# A helical minibinder against an archaeal dUTP diphosphatase

Our target was an archaeal dUTP diphosphatase, an enzyme that hydrolyses dUTP. The site was a patch of largely hydrophobic strands, bordered by loops and a short helical stretch.

The target sequence: MRVKIKKLNSNAIIPEYAKFGDAGMDLIAMSKEEKEKFIEYGTELAFEIPEGYVGIIFPRSSLSNKDLVLTNHVAVIDSGYRGELKLRFRKIGEEVYEVGDKICQIIILPYPQIEFEEVEKLKESERSDSGFGSSGA

The starting binder, 93 residues long: SAVERALEEFRQVWKRMLEALGRSGSIPRPVAEIAIRITDAHHERGELSEADKRRMIEEYRRENGGVKISERAILFIISVADVYQRLMRRISQ

Structure prediction before any mutation:
């Protein structure tokens, strides 16, 4: 599967699989900003995740050696998101990631999307009019 | 139905992801195995409370010689399960 990626800065690093069979690709911190409640790392990358897919952000094993907690523990990137991918961690001590570190991994999964089309009439079926809401959703 | 097929397809994709993460060592194998059990329990019983998830983690520990599972790993497992539940809700909405 091909996913379009835009570098928002020429120095941004395109993710790669480190080893054959890896489920995720490492994201590298290109910027670091301490804010009141968290540290925000920027990747300087924007993704065009195809419709029918979702991006999932997981921590790396190296987080066990850091005084950080990913704010959502696991993050979801919708297929329509075009902004910079930024990662937020709550600081719980002094050992933190720095610019240049691999800070998270991204996995892109098939994810079905259901779109409703408004119509004035529905096609008749054996269950048409038999029970409101009987088909579920 | 289309929704039921979508839910089942995503459940399998999610489990395959967890299996791959555990096999590669990207997450500890006990973490992956527990997360998979919680995914299956969601399929059978619907949404699980945090207490239900913690009980399942403890059951796994007892079955596996009291394997140590850190509080950070417990919180991660719960978060993985919560993300799964949210994504399943979005499919079935």

The binder faced the site mainly with helices 1 and 4. Nothing here was made or tested; structures and outcomes alike were computed. A script chose the mutations, and each variant was built on and compared with the best design so far, the reference.

## Helix 4 and its flanks

We began with Ala20Arg + Ser79Arg + Ile91Leu, which the model said weakened the interface. The binder's Ser79 had hydrogen-bonded to the backbone of target Asn72 and Val74, where arginine may have been too long. No reliable pose emerged to check that.

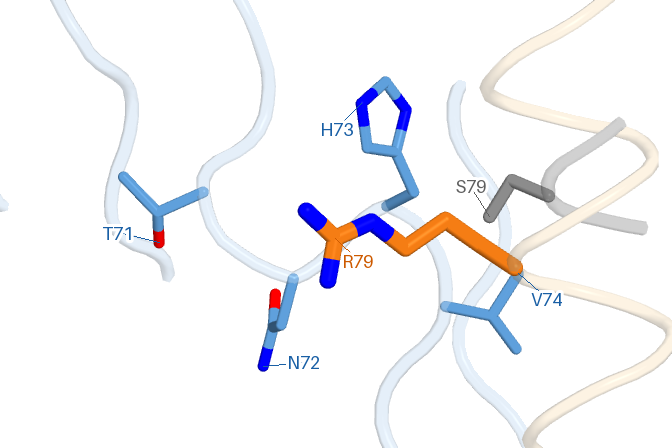
Ser79Arg near target Asn72, His73 and Val74, with the old side chain gray, the new one orange and target residues blue, as in all close-ups. These views use one predicted model apiece and draw its polar contacts as dashes; some don't hold up in repeat predictions, and the text doesn't count them.

Leu75Lys + Leu87Trp was predicted to associate far less readily. The binder's Leu75 had only grazed target His73, whereas Leu87 lay against target Tyr111 and made a backbone hydrogen bond to it. Tryptophan might have crowded that contact, but the complex was too uncertain to tell.

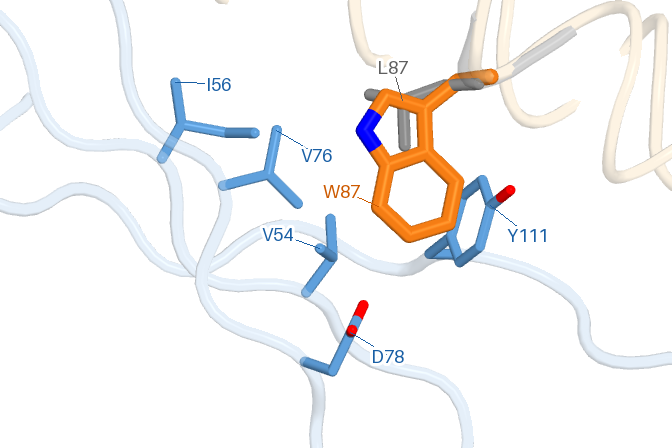
Leu87Trp, laid onto the reference pose, near target Ile56, Val76 and Tyr111.

Ser24Tyr + Ser79Asn + Leu87Trp seemed a much weaker binder in the model, again without a trustworthy pose. It enlarged two serines, one beside target Asp22 and the hydrogen-bonding one at 79. The recurring tryptophan was suspect, though never tried alone.

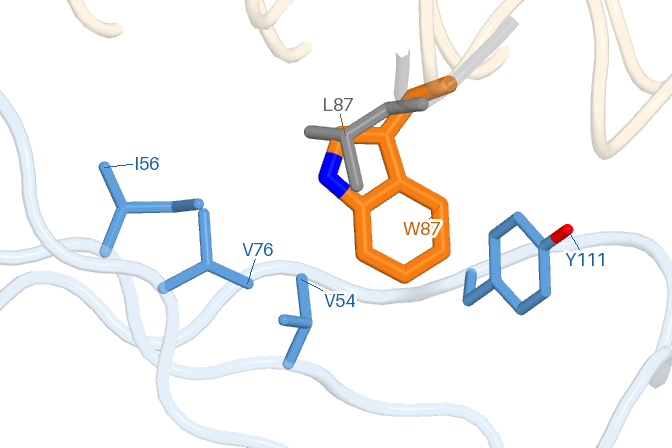
Leu87Trp near target Val54, Ile56, Val76 and Tyr111.

Arg90Tyr left the binder far worse at binding, by prediction. The binder's arginine had formed a salt bridge with target Asp78, which neutral tyrosine cannot do. This lone mutation left no dependable pose, suggesting that the charge pair helped anchor helix 4.

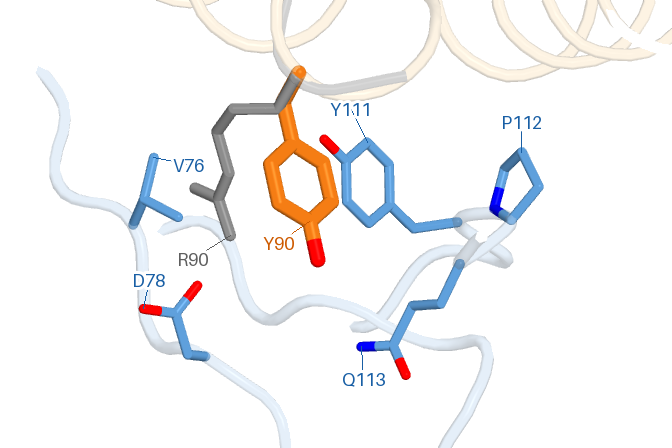
Arg90Tyr, laid onto the reference pose, near target Asp78 and Tyr111.

## Helix 1 and the Tyr111 edge

With Leu21Ile, the modelled hold on the target was about the same. In helix 1, leucine had touched target Ala23, Phe58 and Ile107; isoleucine kept only Phe58. New hydrogen bonds, from binder Ser26 to target Gln105 and binder Arg72 to the backbone of target Leu68, perhaps compensated. The mutation was not kept.

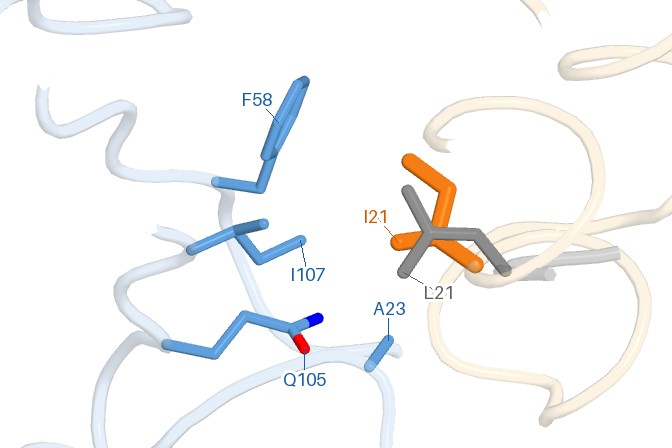
Leu21Ile near target Ala23, Phe58, Gln105 and Ile107.

Predicted binding after Leu87Lys + Arg90Gln was sharply reduced, and the binder could not be placed reliably. Lysine put a charge where leucine had met target Tyr111, and glutamine removed the charge facing target Asp78. Either could have been costly.

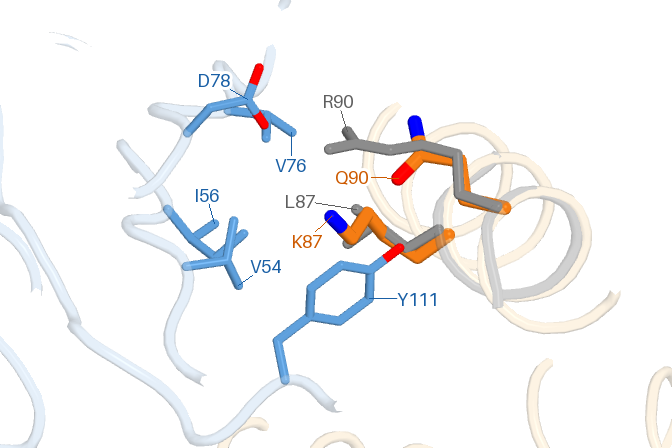
Leu87Lys + Arg90Gln, laid onto the reference pose, near target Val76, Asp78 and Tyr111.

The model said Trp14Ile + Ile91Tyr greatly weakened the interface. The binder's Trp14 had covered target Ile56 and Leu109, and its Ile91 had rested on target Tyr111 and Pro112. Shrinking one and enlarging the other plausibly spoiled the fit, though no firm pose showed how.

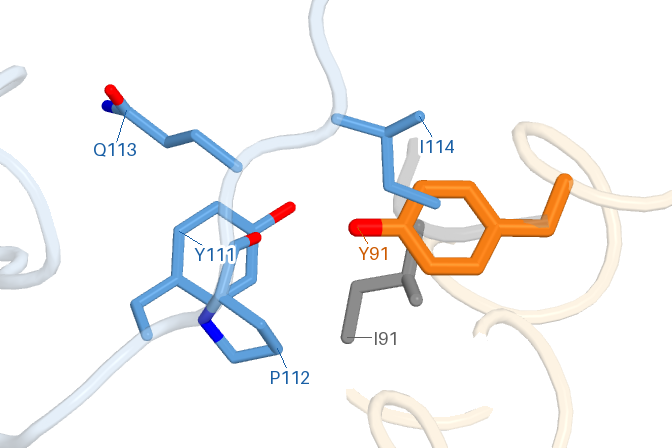
Ile91Tyr, laid onto the reference pose, near target Tyr111 and Pro112.

## Around target Pro59 and His73

Arg72Glu + Ser79Asp + Val80Ile was expected to associate much less readily and gave no convincing complex. The binder's Arg72 had hydrogen-bonded to the backbone of target Leu63 and Lys66. Carboxylates at 72 and 79 would be poor partners for backbone carbonyls, a likelier problem than the modest enlargement at 80.

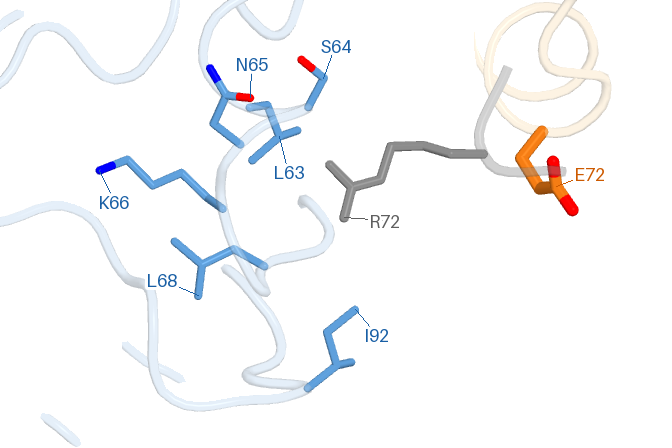
Arg72Glu, laid onto the reference pose, near target Leu63, Ser64 and Lys66.

Phe76Leu appeared, in the model, to be a far stronger binder, and became the reference. The binder's phenylalanine had touched target Phe58, Pro59 and Val74; leucine kept just Pro59. Meanwhile, binder Leu75 settled on target His73, binder Val83 reached target Val76, and the backbone of binder Ser26 hydrogen-bonded to target Gln105. The smaller side chain may have let helix 4 seat better.

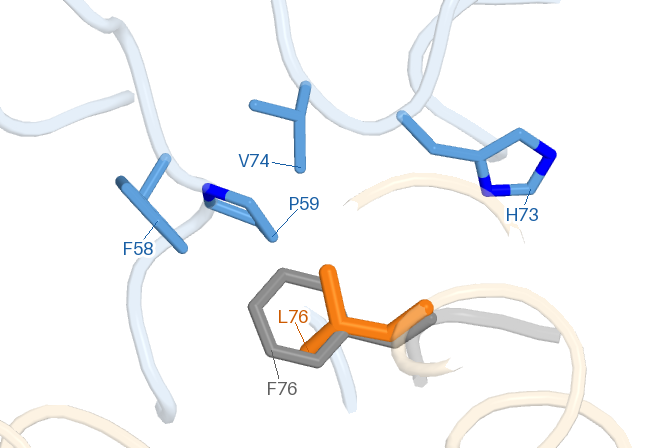
Phe76Leu near target Phe58, Pro59, His73 and Val74.

Val13Ile + Ser26Lys + Leu76Arg left the computed binding much worse, with no credible pose. Arginine brought charge to the nonpolar contact with target Pro59. That was a plausible cause, but the binder positions facing target Leu109 and Gln105 had changed too.

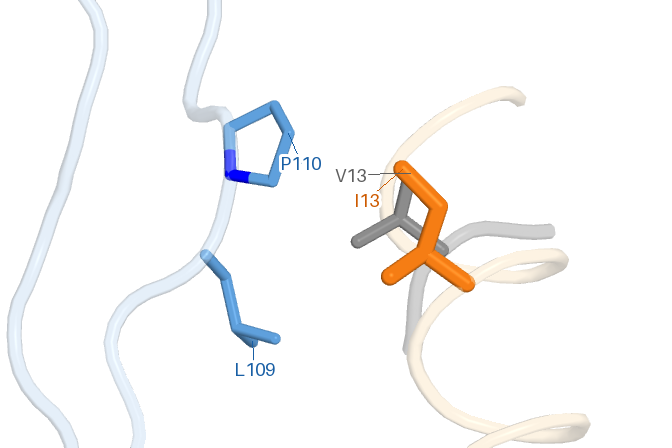
Val13Ile, laid onto the reference pose, near target Leu109 and Pro110.

With Leu75Arg + Ile91Phe, the predicted hold loosened greatly. A charged side chain replaced the leucine on target His73, and a ring replaced the isoleucine on target Tyr111 and Pro112. Lacking a reliable pose, we could not separate their effects.

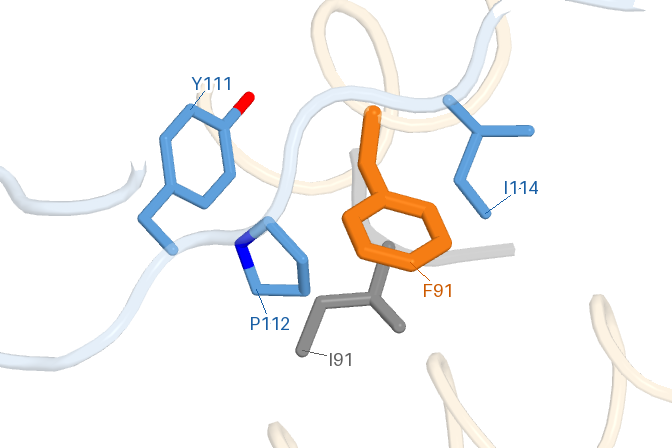
Ile91Phe near target Tyr111, Pro112 and Ile114.

Modelled binding after Arg72Leu + Ser79Ile was reduced. The binder's Leu72 merely brushed the region where arginine had hydrogen-bonded to the backbone of target Leu63, Lys66 and Leu68. Its Ile79 touched target Asn72 without serine's hydrogen bonds, while binder Leu21 lost target Ala23 and binder Leu75 lost target His73. Hydrophobic side chains apparently could not replace these polar ones.

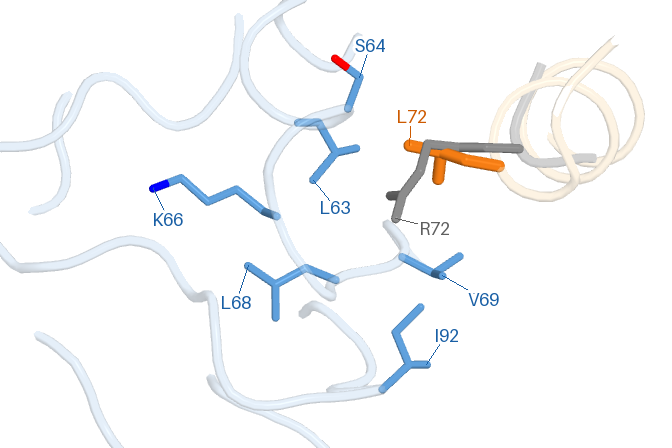
Arg72Leu near target Leu63, Ser64, Lys66 and Leu68.

## The hydrophobic strands and their rim

The model said Val13Thr + Lys53Met + Val80Phe strengthened the interface, and all were carried forward. The binder's Phe80 reached target Val74 as well as Phe58, and Thr13 added target Pro110 to Leu109; Met53, in helix 3, made no lasting contact. Binder Ile27 gained target Phe58, although Met17 lost it and Leu21 lost target Ile107. Fuller packing at 80 may have helped, but was not isolated.

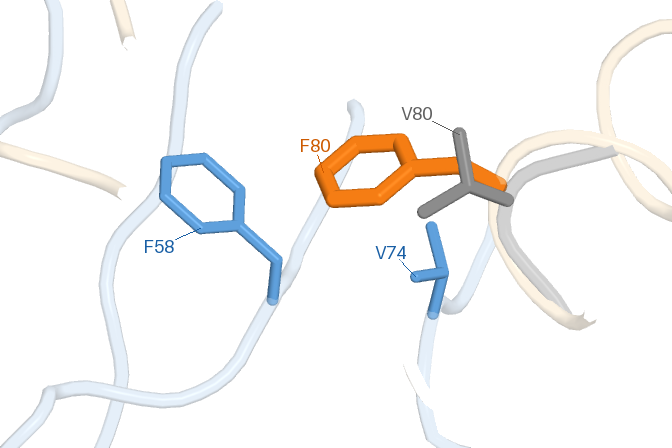
Val80Phe near target Phe58 and Val74.

Ala20Met + Leu87Ile was predicted to associate far less readily. Binder Met20 gained packing on target Ala23, and binder Ala2 on target Ile114. However, Ile87 kept only its packing on target Tyr111, losing the backbone hydrogen bond and target Val76, while binder Ile91 lost target Pro112. Branching close to the backbone may have unsettled this end of helix 4.

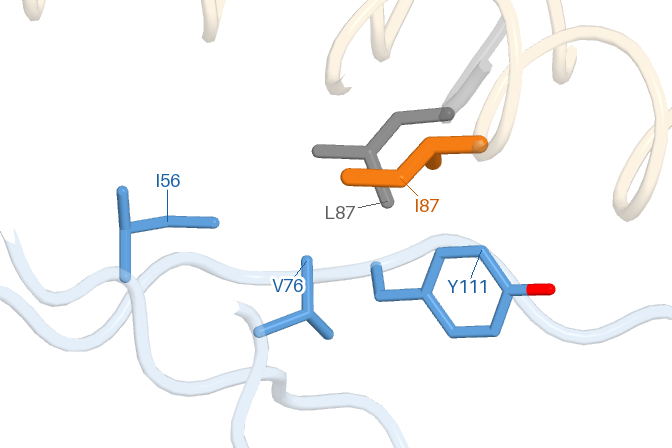
Leu87Ile near target Ile56, Val76 and Tyr111.

Phe80Tyr + Leu87Tyr + Arg90Met came out of the model as a seemingly much weaker binder, with no settled pose. It brought hydroxyls to the hydrophobic surface around target Phe58 and Val76 and removed the charge opposite target Asp78, any of which might have hurt.

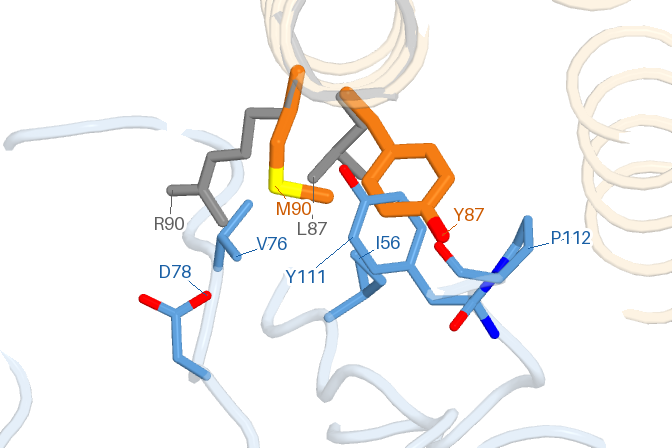
Leu87Tyr + Arg90Met, laid onto the reference pose, near target Val76, Asp78 and Tyr111.

Arg72Asp + Val83Ile left the binder worse at binding in the model. Its Ile83 retained valine's contacts with target Val74 and Val76, but its Asp72 found no steady partner. Losing arginine's hydrogen bonds to the target backbone was the likelier explanation.

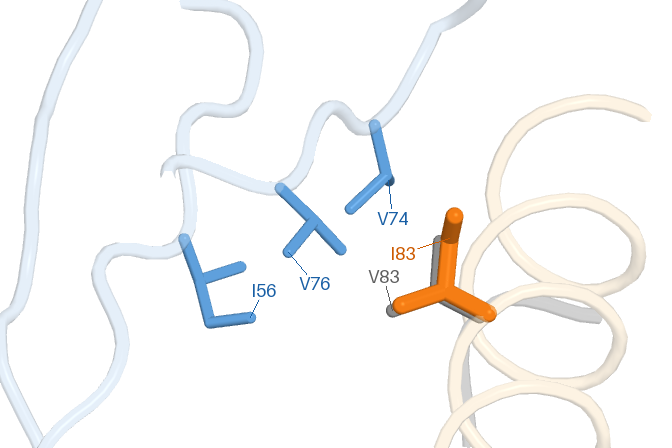
Val83Ile near target Ile56, Val74 and Val76.

With Phe80Trp + Ile91Leu, the predicted hold tightened, and this variant became the reference. The binder's Trp80 kept target Phe58 and Val74 and extended to Ile56, while Leu91 preserved the contacts with target Tyr111 and Pro112. The broader ring offered a reasonable explanation, though leucine may have contributed.

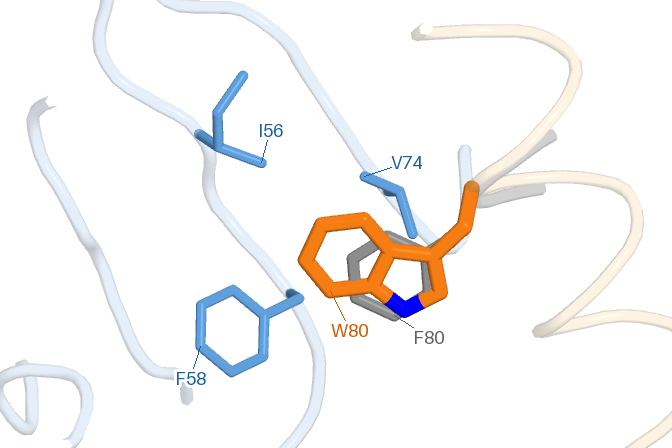
Phe80Trp near target Ile56, Phe58 and Val74.

Computed binding after Ile27Val + Leu75Tyr was reduced. The binder's loop residue 27 still touched target Phe58, and its residue 75 still touched target His73, so the contacts did not explain the decline.

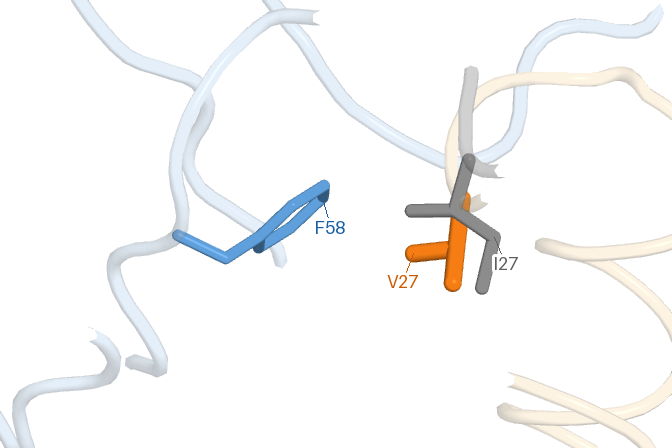
Ile27Val near target Phe58.

## The whole interface

The best design carried Val13Thr + Lys53Met + Phe76Leu + Val80Trp + Ile91Leu relative to the start. It was predicted to bind far better, with a confidently modelled interface.

Its sequence: SAVERALEEFRQTWKRMLEALGRSGSIPRPVAEIAIRITDAHHERGELSEADMRRMIEEYRRENGGVKISERAILLIISWADVYQRLMRRLSQ

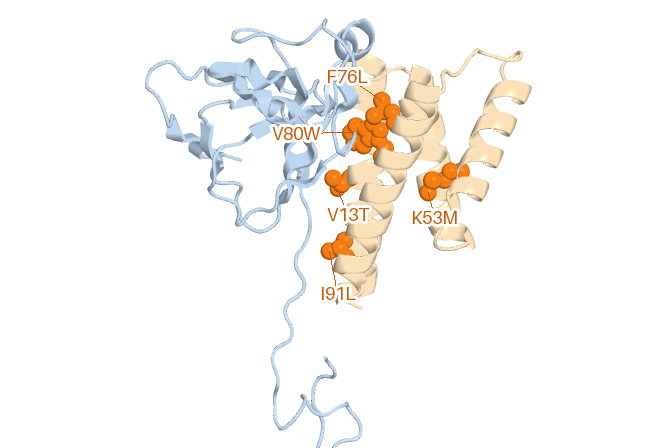
The final complex, with the target pale blue, the binder pale orange and side chains that differ from the start as orange spheres.

So what did this target want? The predictions favored a hydrophobic centre with carefully sized side chains. On binder helix 4, that meant leucine rather than phenylalanine at 76, against target Pro59, and a large aromatic at 80, across target Ile56, Phe58 and Val74. It also meant leucines at 75, 87 and 91, against target His73, Val76, Tyr111 and Pro112. On helix 1, binder Phe10, Thr13, Trp14, Met17 and Leu21 completed the packing.

Around that centre, the predictions favored binder Arg90 opposite target Asp78, and a small hydrogen-bonding serine at 79. They also favored binder Arg72, although in the final model it packed on target Ser64 without its earlier hydrogen bonds.

They disfavored losing the positive charge at binder position 90, acids at 72 or 79, charges at 75, 76 or 87, and rings at 87 or 91. Most of those warnings came from combined mutations; only Arg90Tyr was tried alone.